Edits to an antibody against a Chloroflexota sucrose-phosphatase C-terminal domain-containing protein

The starting design is an antibody Fv that sits with its CDR-H3 loop against a partly hydrophobic face of the target, a sucrose-phosphatase C-terminal domain-containing protein from a Chloroflexota bacterium. All structures and binding outcomes here are computational predictions, not measurements.

Target: MNMSERVNREIGELHQFFEDWFLGKLPQTKEAFARFSSHMAEDFHIIPPSGAIISREELINNLWNAHNNTDAEFKIWVENIQVYVRPSFIYATYEEWQRRDGETTVRLSTAIFQEIEGAANQLQWLHVHETWMKP

Starting design: VH: QVQLQQPGAELVMPGASVKLSCKASGYTFTSYYMHWVKQRPGEGLEWIGEIQTKKGTTNDNQKFKGKATLTVDKSSSTAYMQLSSLTSEDSAVYYCARSSWEGFFGNYIDYWGQGTSVTVSS VL: DIQMTQSPSSLSASLGGKVTITCKASQDISKKLAWYQHKPGKGPRLLIHYTSVLQPGIPSRFSGSGSGRDYSFSISNLEPVDIATYYCLQYYSLFTFGAGTKLELK

A model of the two together, with the target as the first chain:
Amino acid sequence: MNMSERVNREIGELHQFFEDWFLGKLPQTKEAFARFSSHMAEDFHIIPPSGAIISREELINNLWNAHNNTDAEFKIWVENIQVYVRPSFIYATYEEWQRRDGETTVRLSTAIFQEIEGAANQLQWLHVHETWMKP
Amino acid sequence: QVQLQQPGAELVMPGASVKLSCKASGYTFTSYYMHWVKQRPGEGLEWIGEIQTKKGTTNDNQKFKGKATLTVDKSSSTAYMQLSSLTSEDSAVYYCARSSWEGFFGNYIDYWGQGTSVTVSS
Amino acid sequence: DIQMTQSPSSLSASLGGKVTITCKASQDISKKLAWYQHKPGKGPRLLIHYTSVLQPGIPSRFSGSGSGRDYSFSISNLEPVDIATYYCLQYYSLFTFGAGTKLELK
């Protein structure tokens, strides 16, 4: 499987994890949560469209506490993944779509990856930066 | 528009119970937690508890154990708080308030009702 | 239980000025702190969540900062409409309000 296929799979699978987690379709256990937490580098940060800088530790705490806290009409998915392979890292751009309570939102996201052994898809997330996009 | 509608006032006798209502509209009721907050005259805001409207489970401020009981009626999109064994200490304005859902920021309170003024007469 | 210590309890400032209000948590709350404006006869209004994220429609003259246990809220270019009581709220573990700060204009 080439790098582009691995990156597409990792991005898609992680967003499916978020949907299932928020809807309570997964058990609230360290084992189930590890699909997210084990794939984040120790110094991982995300910058959502608000411009806040959220560390790995803050994100883990927020997502853990977000388990099963929304209605069945919540959906999160990704579109238009573009993968860019560089000598020392991989980055991708994609659209993160959400539908919640009759509202549709879209973020244009940039993610940076490093290869890692033993992880699903053999990819580790280093950083995500997001901006708002019109649906 | 998100709206949380509360009755303006309740006059009640000491030792009685009262059931306060909070009718939600403009959003999917079962996707958000509902909170209740107390404010005595001249005092600050005090969190009473929250209810997960989908499952009916609660988290409560220990200070209000045995005093406040939180419930919901999903079919009418209405949250309730029953206050029992009323004393003058329970005379206050009581707000209902909704948690925002932001999976990456946590659940903070984003919309408030106008409050119900409860007076416990002697 | 997480305790929130809000300072000052009241303050008086001039139009066009700047004020700063602080809240100190009894433990690290991972930036899960919100600020509310409360005017007589109305429900509180959310201004800021997650320490520094402004709600839509809130003017940029409102700002928040902090981390760990120590948090600040500022209003610059004060206007008459800013007369209110302001509260912090931690939402890291259960929910705790600060005692409030009453803002008056000179």

H: and L: mark the antibody's heavy and light chains, each numbered sequentially, and unprefixed residues belong to the target. In CDR-H3, H:Trp101 lies against Phe22, Asn69, Thr70, Phe74 and Arg100, H:Phe104 against Phe18, Leu59 and Leu63, and H:Phe105 against Pro48 and Ile54. CDR-H1 and CDR-H2 hydrogen-bond to the loop residues Thr70, Asp71 and Asp101, while the light chain reaches Ser50, Ala52, Ile54 and Asn62. Each candidate is made from and compared with the incumbent, the best design so far.

1. Problem: What follows from H:Tyr27→Phe in CDR-H1 with H:Lys54→Asp in CDR-H2? Solution: The modelled interaction gets much weaker. H:Tyr27 only grazes Asp101, whereas H:Lys54 hydrogen-bonds to the Thr70 backbone. The candidate has no reliable pose, but an aspartate near Asp71 might be repelled.

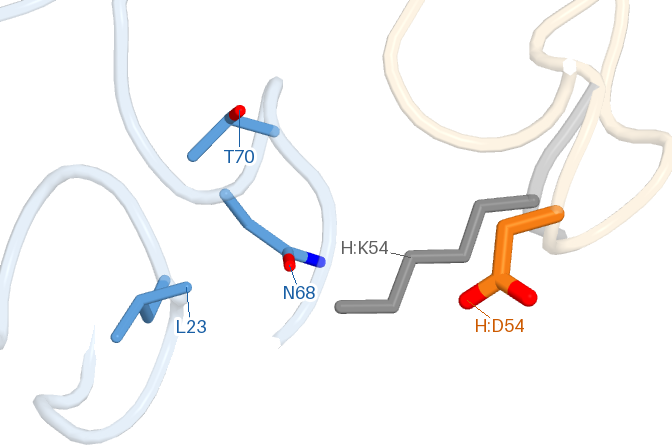
H:Lys54→Asp is overlaid on the incumbent's pose near Leu23, Asn68 and Thr70, with the old side chain gray, the new one orange and target residues blue. Throughout, dashed lines are the polar contacts of just the one model drawn; only those that persist from model to model count as bonds in the text.

2. Problem: How does H:Phe105→Gln in CDR-H3 fare? Solution: It weakens the modelled interaction, and no pose can be trusted. The phenyl ring covers Pro48 and Ile54, a nonpolar patch that a flexible amide probably suits less well.

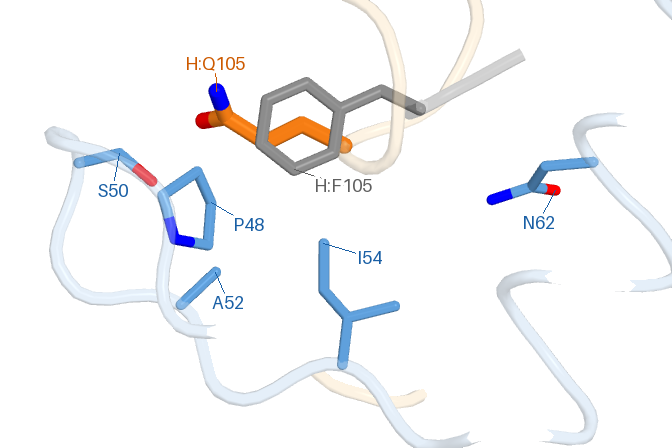
H:Phe105→Gln is shown with Pro48, Ser50, Ala52, Ile54 and Asn62.

3. Problem: What happens when H:Trp101→Met joins H:Phe104→Tyr in CDR-H3? Solution: The modelled interaction gets weaker, with placement uncertain. Methionine removes the ring beside Phe22 and Asn69, and tyrosine adds a hydroxyl to the ring facing Phe18, Leu59 and Leu63. Burying that hydroxyl could be costly, though either edit may be responsible.

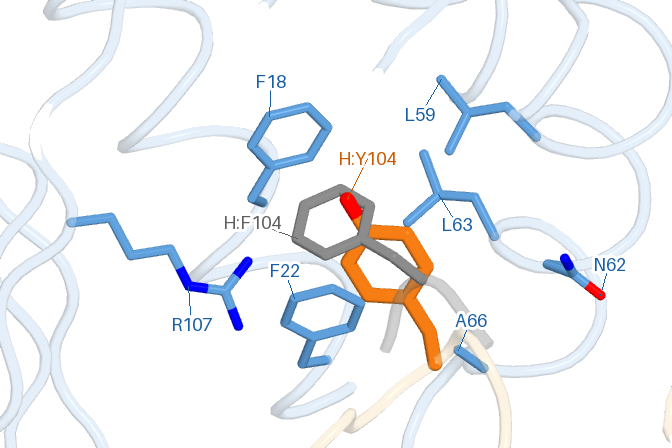
H:Phe104→Tyr appears among Phe18, Phe22, Leu59, Asn62, Leu63, Ala66 and Arg107.

4. Problem: What about H:Trp101→Arg with L:Lys31→Asn in CDR-L1? Solution: A weaker modelled interaction results, again without a dependable pose. L:Lys31 only brushes Ile53 and Glu58. Replacing the tryptophan could put positive charge beside Arg100, a plausible but unseparated cause.

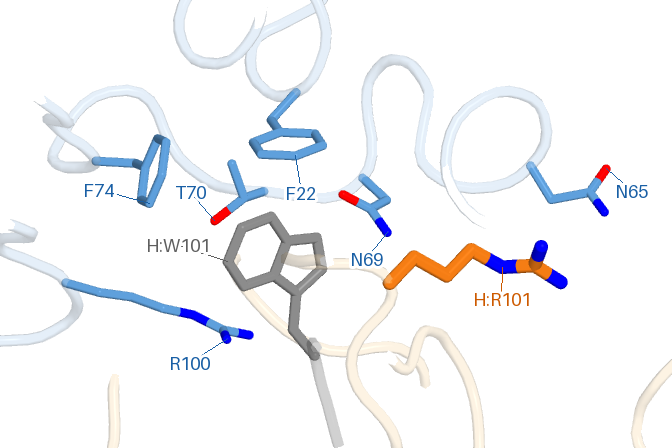
H:Trp101→Arg is overlaid on the incumbent's pose beside Phe22, Asn65, Asn69, Thr70, Phe74 and Arg100.

5. Problem: What does H:Ser31→Phe do in CDR-H1? Solution: The modelled interaction becomes much weaker, and the pose is unresolved. Serine hydrogen-bonds to the Asp71 backbone. A phenyl ring cannot replace that bond and may crowd the loop.

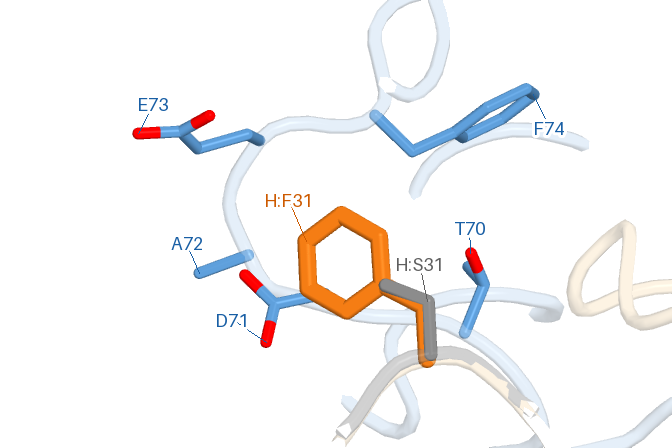
H:Ser31→Phe is overlaid on the incumbent's pose next to Thr70, Asp71, Ala72, Glu73 and Phe74.

6. Problem: How do H:Trp101→Gln and H:Phe105→Tyr fare together? Solution: The modelled interaction gets much stronger, making this the incumbent. Glutamine keeps only packing against Asn69 from the tryptophan's broad contacts. Tyrosine retains Pro48 and Ile54, adds Ile46, and hydrogen-bonds to Arg107 and Glu130. H:Lys55 also gains a bond to the His67 backbone. A ring with a polar tip seems to suit this patch, but the edits share the credit.

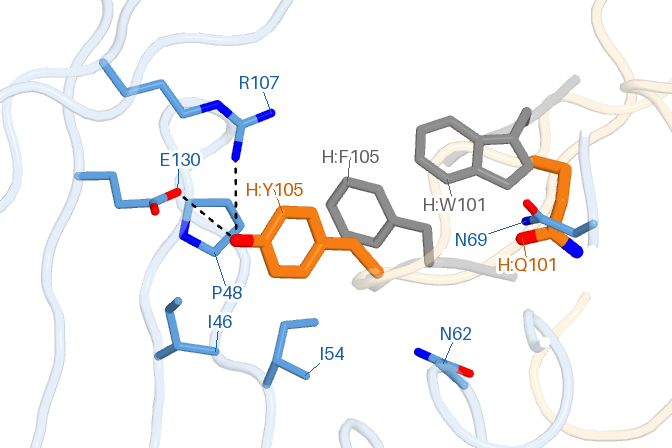
H:Phe105→Tyr and H:Trp101→Gln are shown with Ile46, Pro48, Ile54, Asn62, Asn69, Arg107 and Glu130.

7. Problem: What comes of H:Gly56→Val in CDR-H2 with H:Gly103→Val in CDR-H3? Solution: This pair gives a much stronger modelled interaction and is carried forward. Position H:56 has no lasting target contact either way. Where glycine merely skims the surface, H:Val103 nestles against Phe22 and Leu63, and its backbone bonds to Asn62. H:Gln101 shifts from Asn69 to Asn65 and Ala66. Filling a hydrophobic space probably helps, although H:Val56 may contribute indirectly.

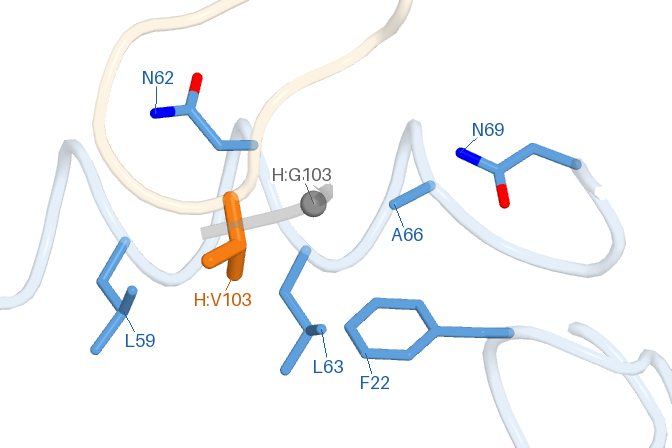
H:Gly103→Val is drawn with Phe22, Leu59, Asn62, Leu63, Ala66 and Asn69.

8. Problem: What is the effect of H:Thr30→Ser in CDR-H1 plus L:Gln55→Glu in CDR-L2? Solution: The modelled interaction gets much weaker. Serine preserves the bond and packing with Asp71, and neither L:55 residue steadily touches the target. Elsewhere, H:Gln101 leaves Asn65 and Ala66, and H:Phe104 leaves Ile54. Contacts at the edited sites do not explain the drop.

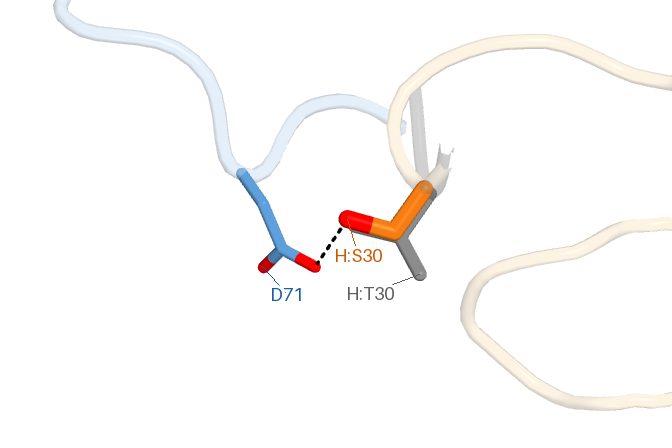
H:Thr30→Ser is shown beside Asp71.

9. Problem: Where do H:Gln52→Met in CDR-H2 and H:Glu102→Tyr in CDR-H3 lead? Solution: They weaken the modelled interaction. Methionine packs against Asn69, which glutamine only grazes, and H:102 stays marginal to Asn62. H:Val103 loses Leu63, so the added contact may come at the expense of a more useful one.

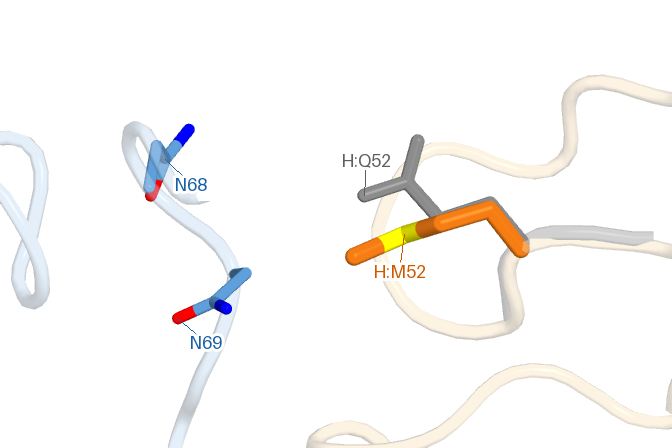
H:Gln52→Met appears with Asn68 and Asn69.

10. Problem: How does L:Lys32→Arg in CDR-L1 turn out? Solution: The modelled interaction is much weaker. Lysine hydrogen-bonds to Asn62, whereas arginine forms a salt bridge with Glu58. H:Phe104 also loses its backbone bond to Asn62, and H:Gln101 slips off Asn65 and Ala66. The salt bridge apparently cannot make up for a loosened grip on this helix.

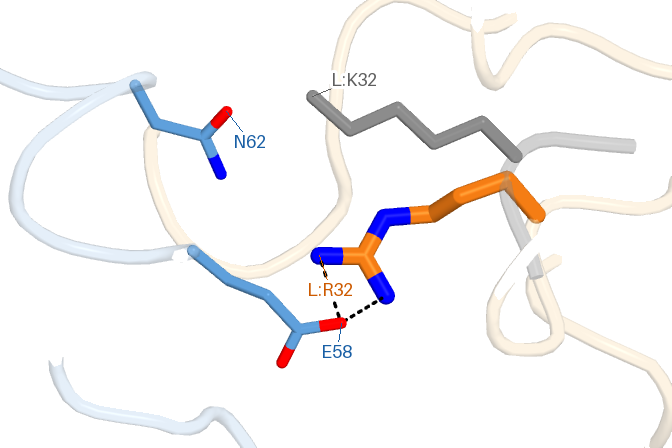
L:Lys32→Arg is drawn with Glu58 and Asn62.

11. Problem: What do H:Tyr27→Lys and H:Ser31→Ile do in CDR-H1? Solution: The modelled interaction gets weaker. Lysine gains packing and a bond to the Asp101 backbone, but H:Thr28 loses a bond to Asp101. Isoleucine still touches Thr70 while giving up serine's bonds to Thr70 and the Asp71 and Ala72 backbone. As with candidate 5, the missing hydroxyl is a likely cause.

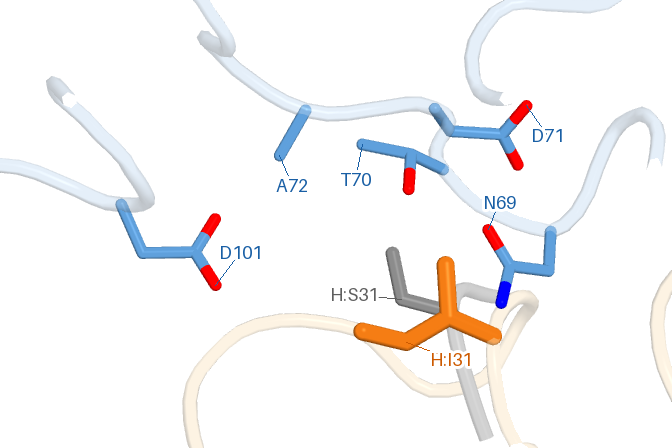
H:Ser31→Ile is shown with Asn69, Thr70, Asp71, Ala72 and Asp101.

12. Problem: What follows from H:Val103→Asp? Solution: A much weaker modelled interaction. Aspartate keeps Phe22, bonds to Asn69 and forms a salt bridge with Arg100, but loses Leu63 and the backbone bond to Asn62. H:Gln101 again leaves Asn65 and Ala66. The new polar contacts probably fail to repay placing a charge at a hydrophobic site.

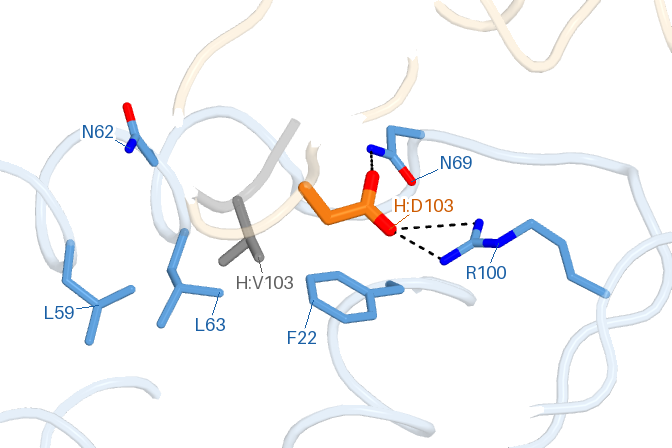
H:Val103→Asp appears with Phe22, Leu59, Asn62, Leu63, Asn69 and Arg100.

13. Problem: How does H:Lys54→Arg with H:Tyr105→Gly compare? Solution: The modelled interaction weakens greatly, leaving no credible pose. In the incumbent, lysine bonds to Asn68 and the Thr70 backbone and forms a salt bridge with Asp71, while tyrosine covers Pro48 and now bonds to Ser50. Arginine keeps the charge but changes the shape, and glycine removes the ring. Losing the ring fits candidate 2, though arginine may also matter.

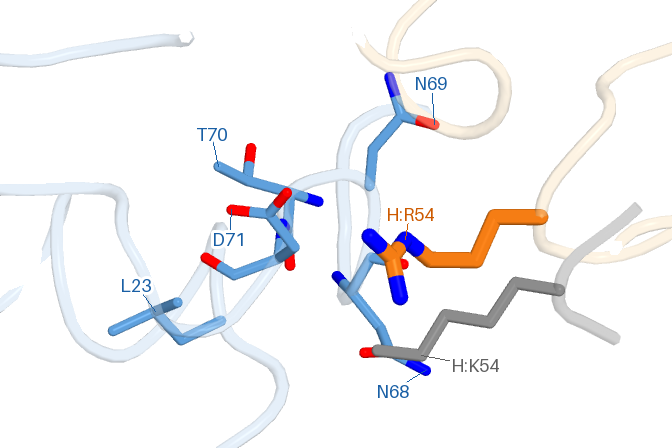
H:Lys54→Arg is drawn with Leu23, Asn68, Asn69, Thr70 and Asp71.

14. Problem: What happens with H:Val103→Arg and H:Phe104→Leu? Solution: The modelled interaction gets much weaker. Arginine keeps Phe22 and Leu63 but loses the backbone bond to Asn62. Leucine retains its own Asn62 bond, Ile46 and Pro48, but gives up Ile54, Leu59 and Arg107. Both a charge at H:103 and reduced coverage at H:104 could contribute.

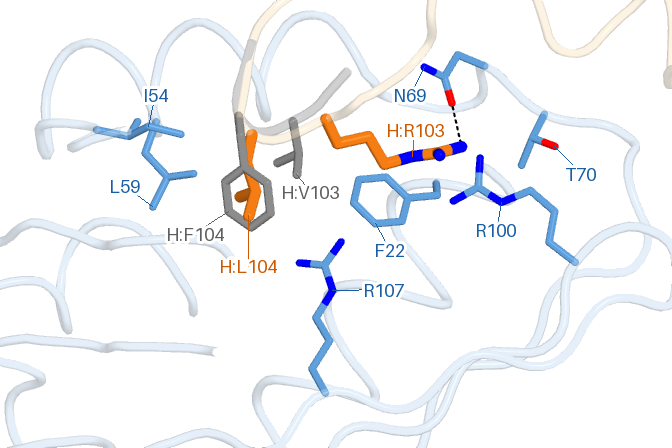
H:Phe104→Leu and H:Val103→Arg are shown with Phe22, Ile54, Leu59, Asn69, Thr70, Arg100 and Arg107.

15. Problem: What results from H:Thr30→Val with L:Tyr50→Phe in CDR-L2? Solution: These edits leave the modelled interaction much weaker. Each removes a hydroxyl. Valine loses Asp71, and phenylalanine keeps Ala52 and Ile54 but loses the bond to Glu58. Neighbouring H:Ser31 also loses its bonds to Thr70 and Ala72. Lost hydrogen bonding probably matters, but the two sites cannot be weighed separately.

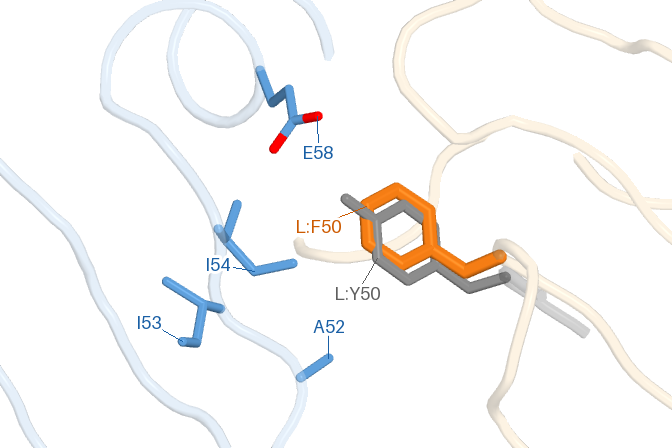
L:Tyr50→Phe appears with Ala52, Ile53, Ile54 and Glu58.

16. Problem: What does H:Glu102→His do in CDR-H3? Solution: The modelled interaction gets stronger, and this becomes the incumbent. Both residues only brush Asn62, and H:Lys54 gains packing against Thr70. Direct contacts offer little explanation. Charge removal alone is not a sure answer, since tyrosine here accompanies a decline in candidate 9.

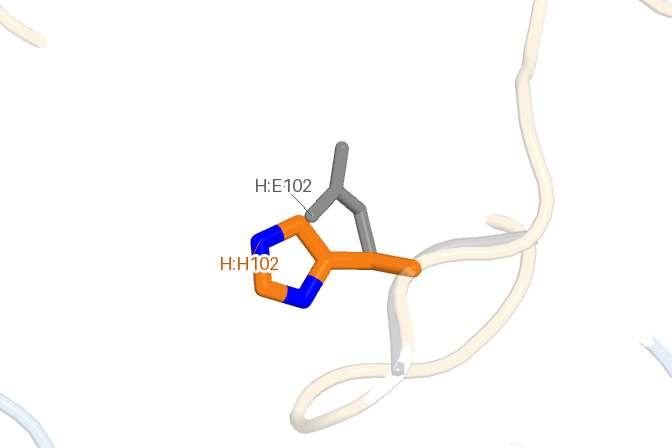
H:Glu102→His is shown with no target residue close enough to draw.

17. Problem: How does H:Gly106→Thr in CDR-H3 fare? Solution: The modelled interaction gets much weaker. Either residue only skims Asn62, but H:Val103 loses Leu63 and its Asn62 bond, and H:Gln101 loses Asn65. New CDR-H2 contacts with Asn69 do not compensate. Glycine may permit a loop shape that branched threonine disturbs.

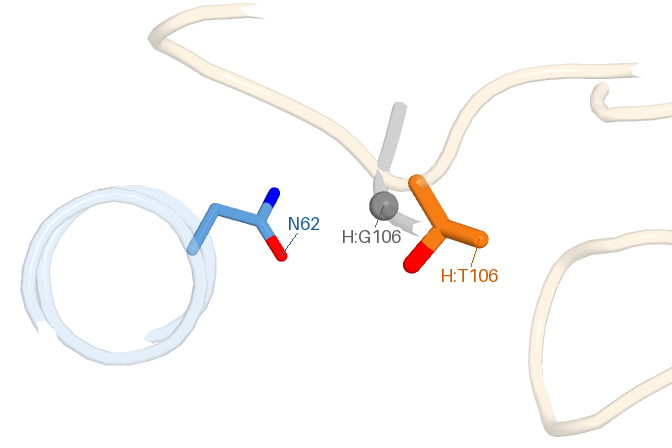
H:Gly106→Thr is drawn beside Asn62.

The best design overall is candidate 16, carrying H:Gly56→Val, H:Trp101→Gln, H:Glu102→His, H:Gly103→Val and H:Phe105→Tyr. Its modelled interaction is much stronger than the starting design's, and its interface is predicted with confidence.

Final design: VH: QVQLQQPGAELVMPGASVKLSCKASGYTFTSYYMHWVKQRPGEGLEWIGEIQTKKVTTNDNQKFKGKATLTVDKSSSTAYMQLSSLTSEDSAVYYCARSSQHVFYGNYIDYWGQGTSVTVSS VL: DIQMTQSPSSLSASLGGKVTITCKASQDISKKLAWYQHKPGKGPRLLIHYTSVLQPGIPSRFSGSGSGRDYSFSISNLEPVDIATYYCLQYYSLFTFGAGTKLELK

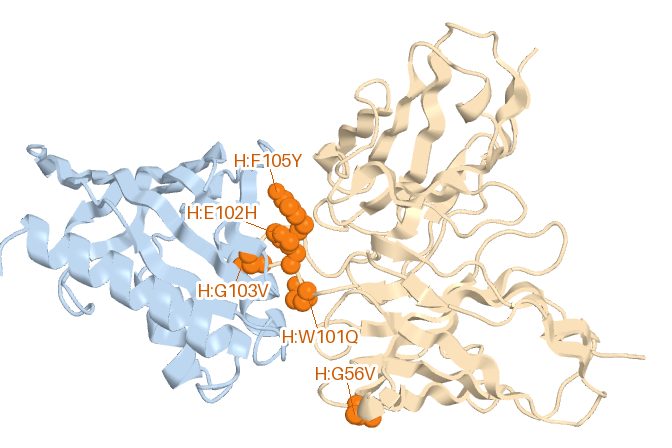
The whole final complex shows the target in pale blue, the binder in pale orange and side chains that differ from the start as orange spheres.

For this target, the predictions favor a hydrophobic CDR-H3 centre: valine at H:103 against Leu63, phenylalanine at H:104 across Ile46, Pro48, Ile54 and Leu59, and tyrosine at H:105 over Pro48 and Ile54, with its hydroxyl near Ser50. Glutamine at H:101, histidine at H:102 and glycine at H:106 complete the preferred loop. Asn62 is a recurring anchor, bonded by L:Lys32 and the H:103 and H:104 backbones.

Around that centre, the predictions favor small hydroxyl-bearing residues at H:28, H:30 and H:31 and lysines at H:54 and H:55 along the His67 to Ala72 loop, with L:Tyr50 reaching Glu58. Several of these preferences rest on paired edits and remain tentative. The predictions disfavor charge at H:103, bulky nonpolar residues at H:31, loss of the H:105 ring, and new salt bridges gained at the cost of the Asn62 bonds.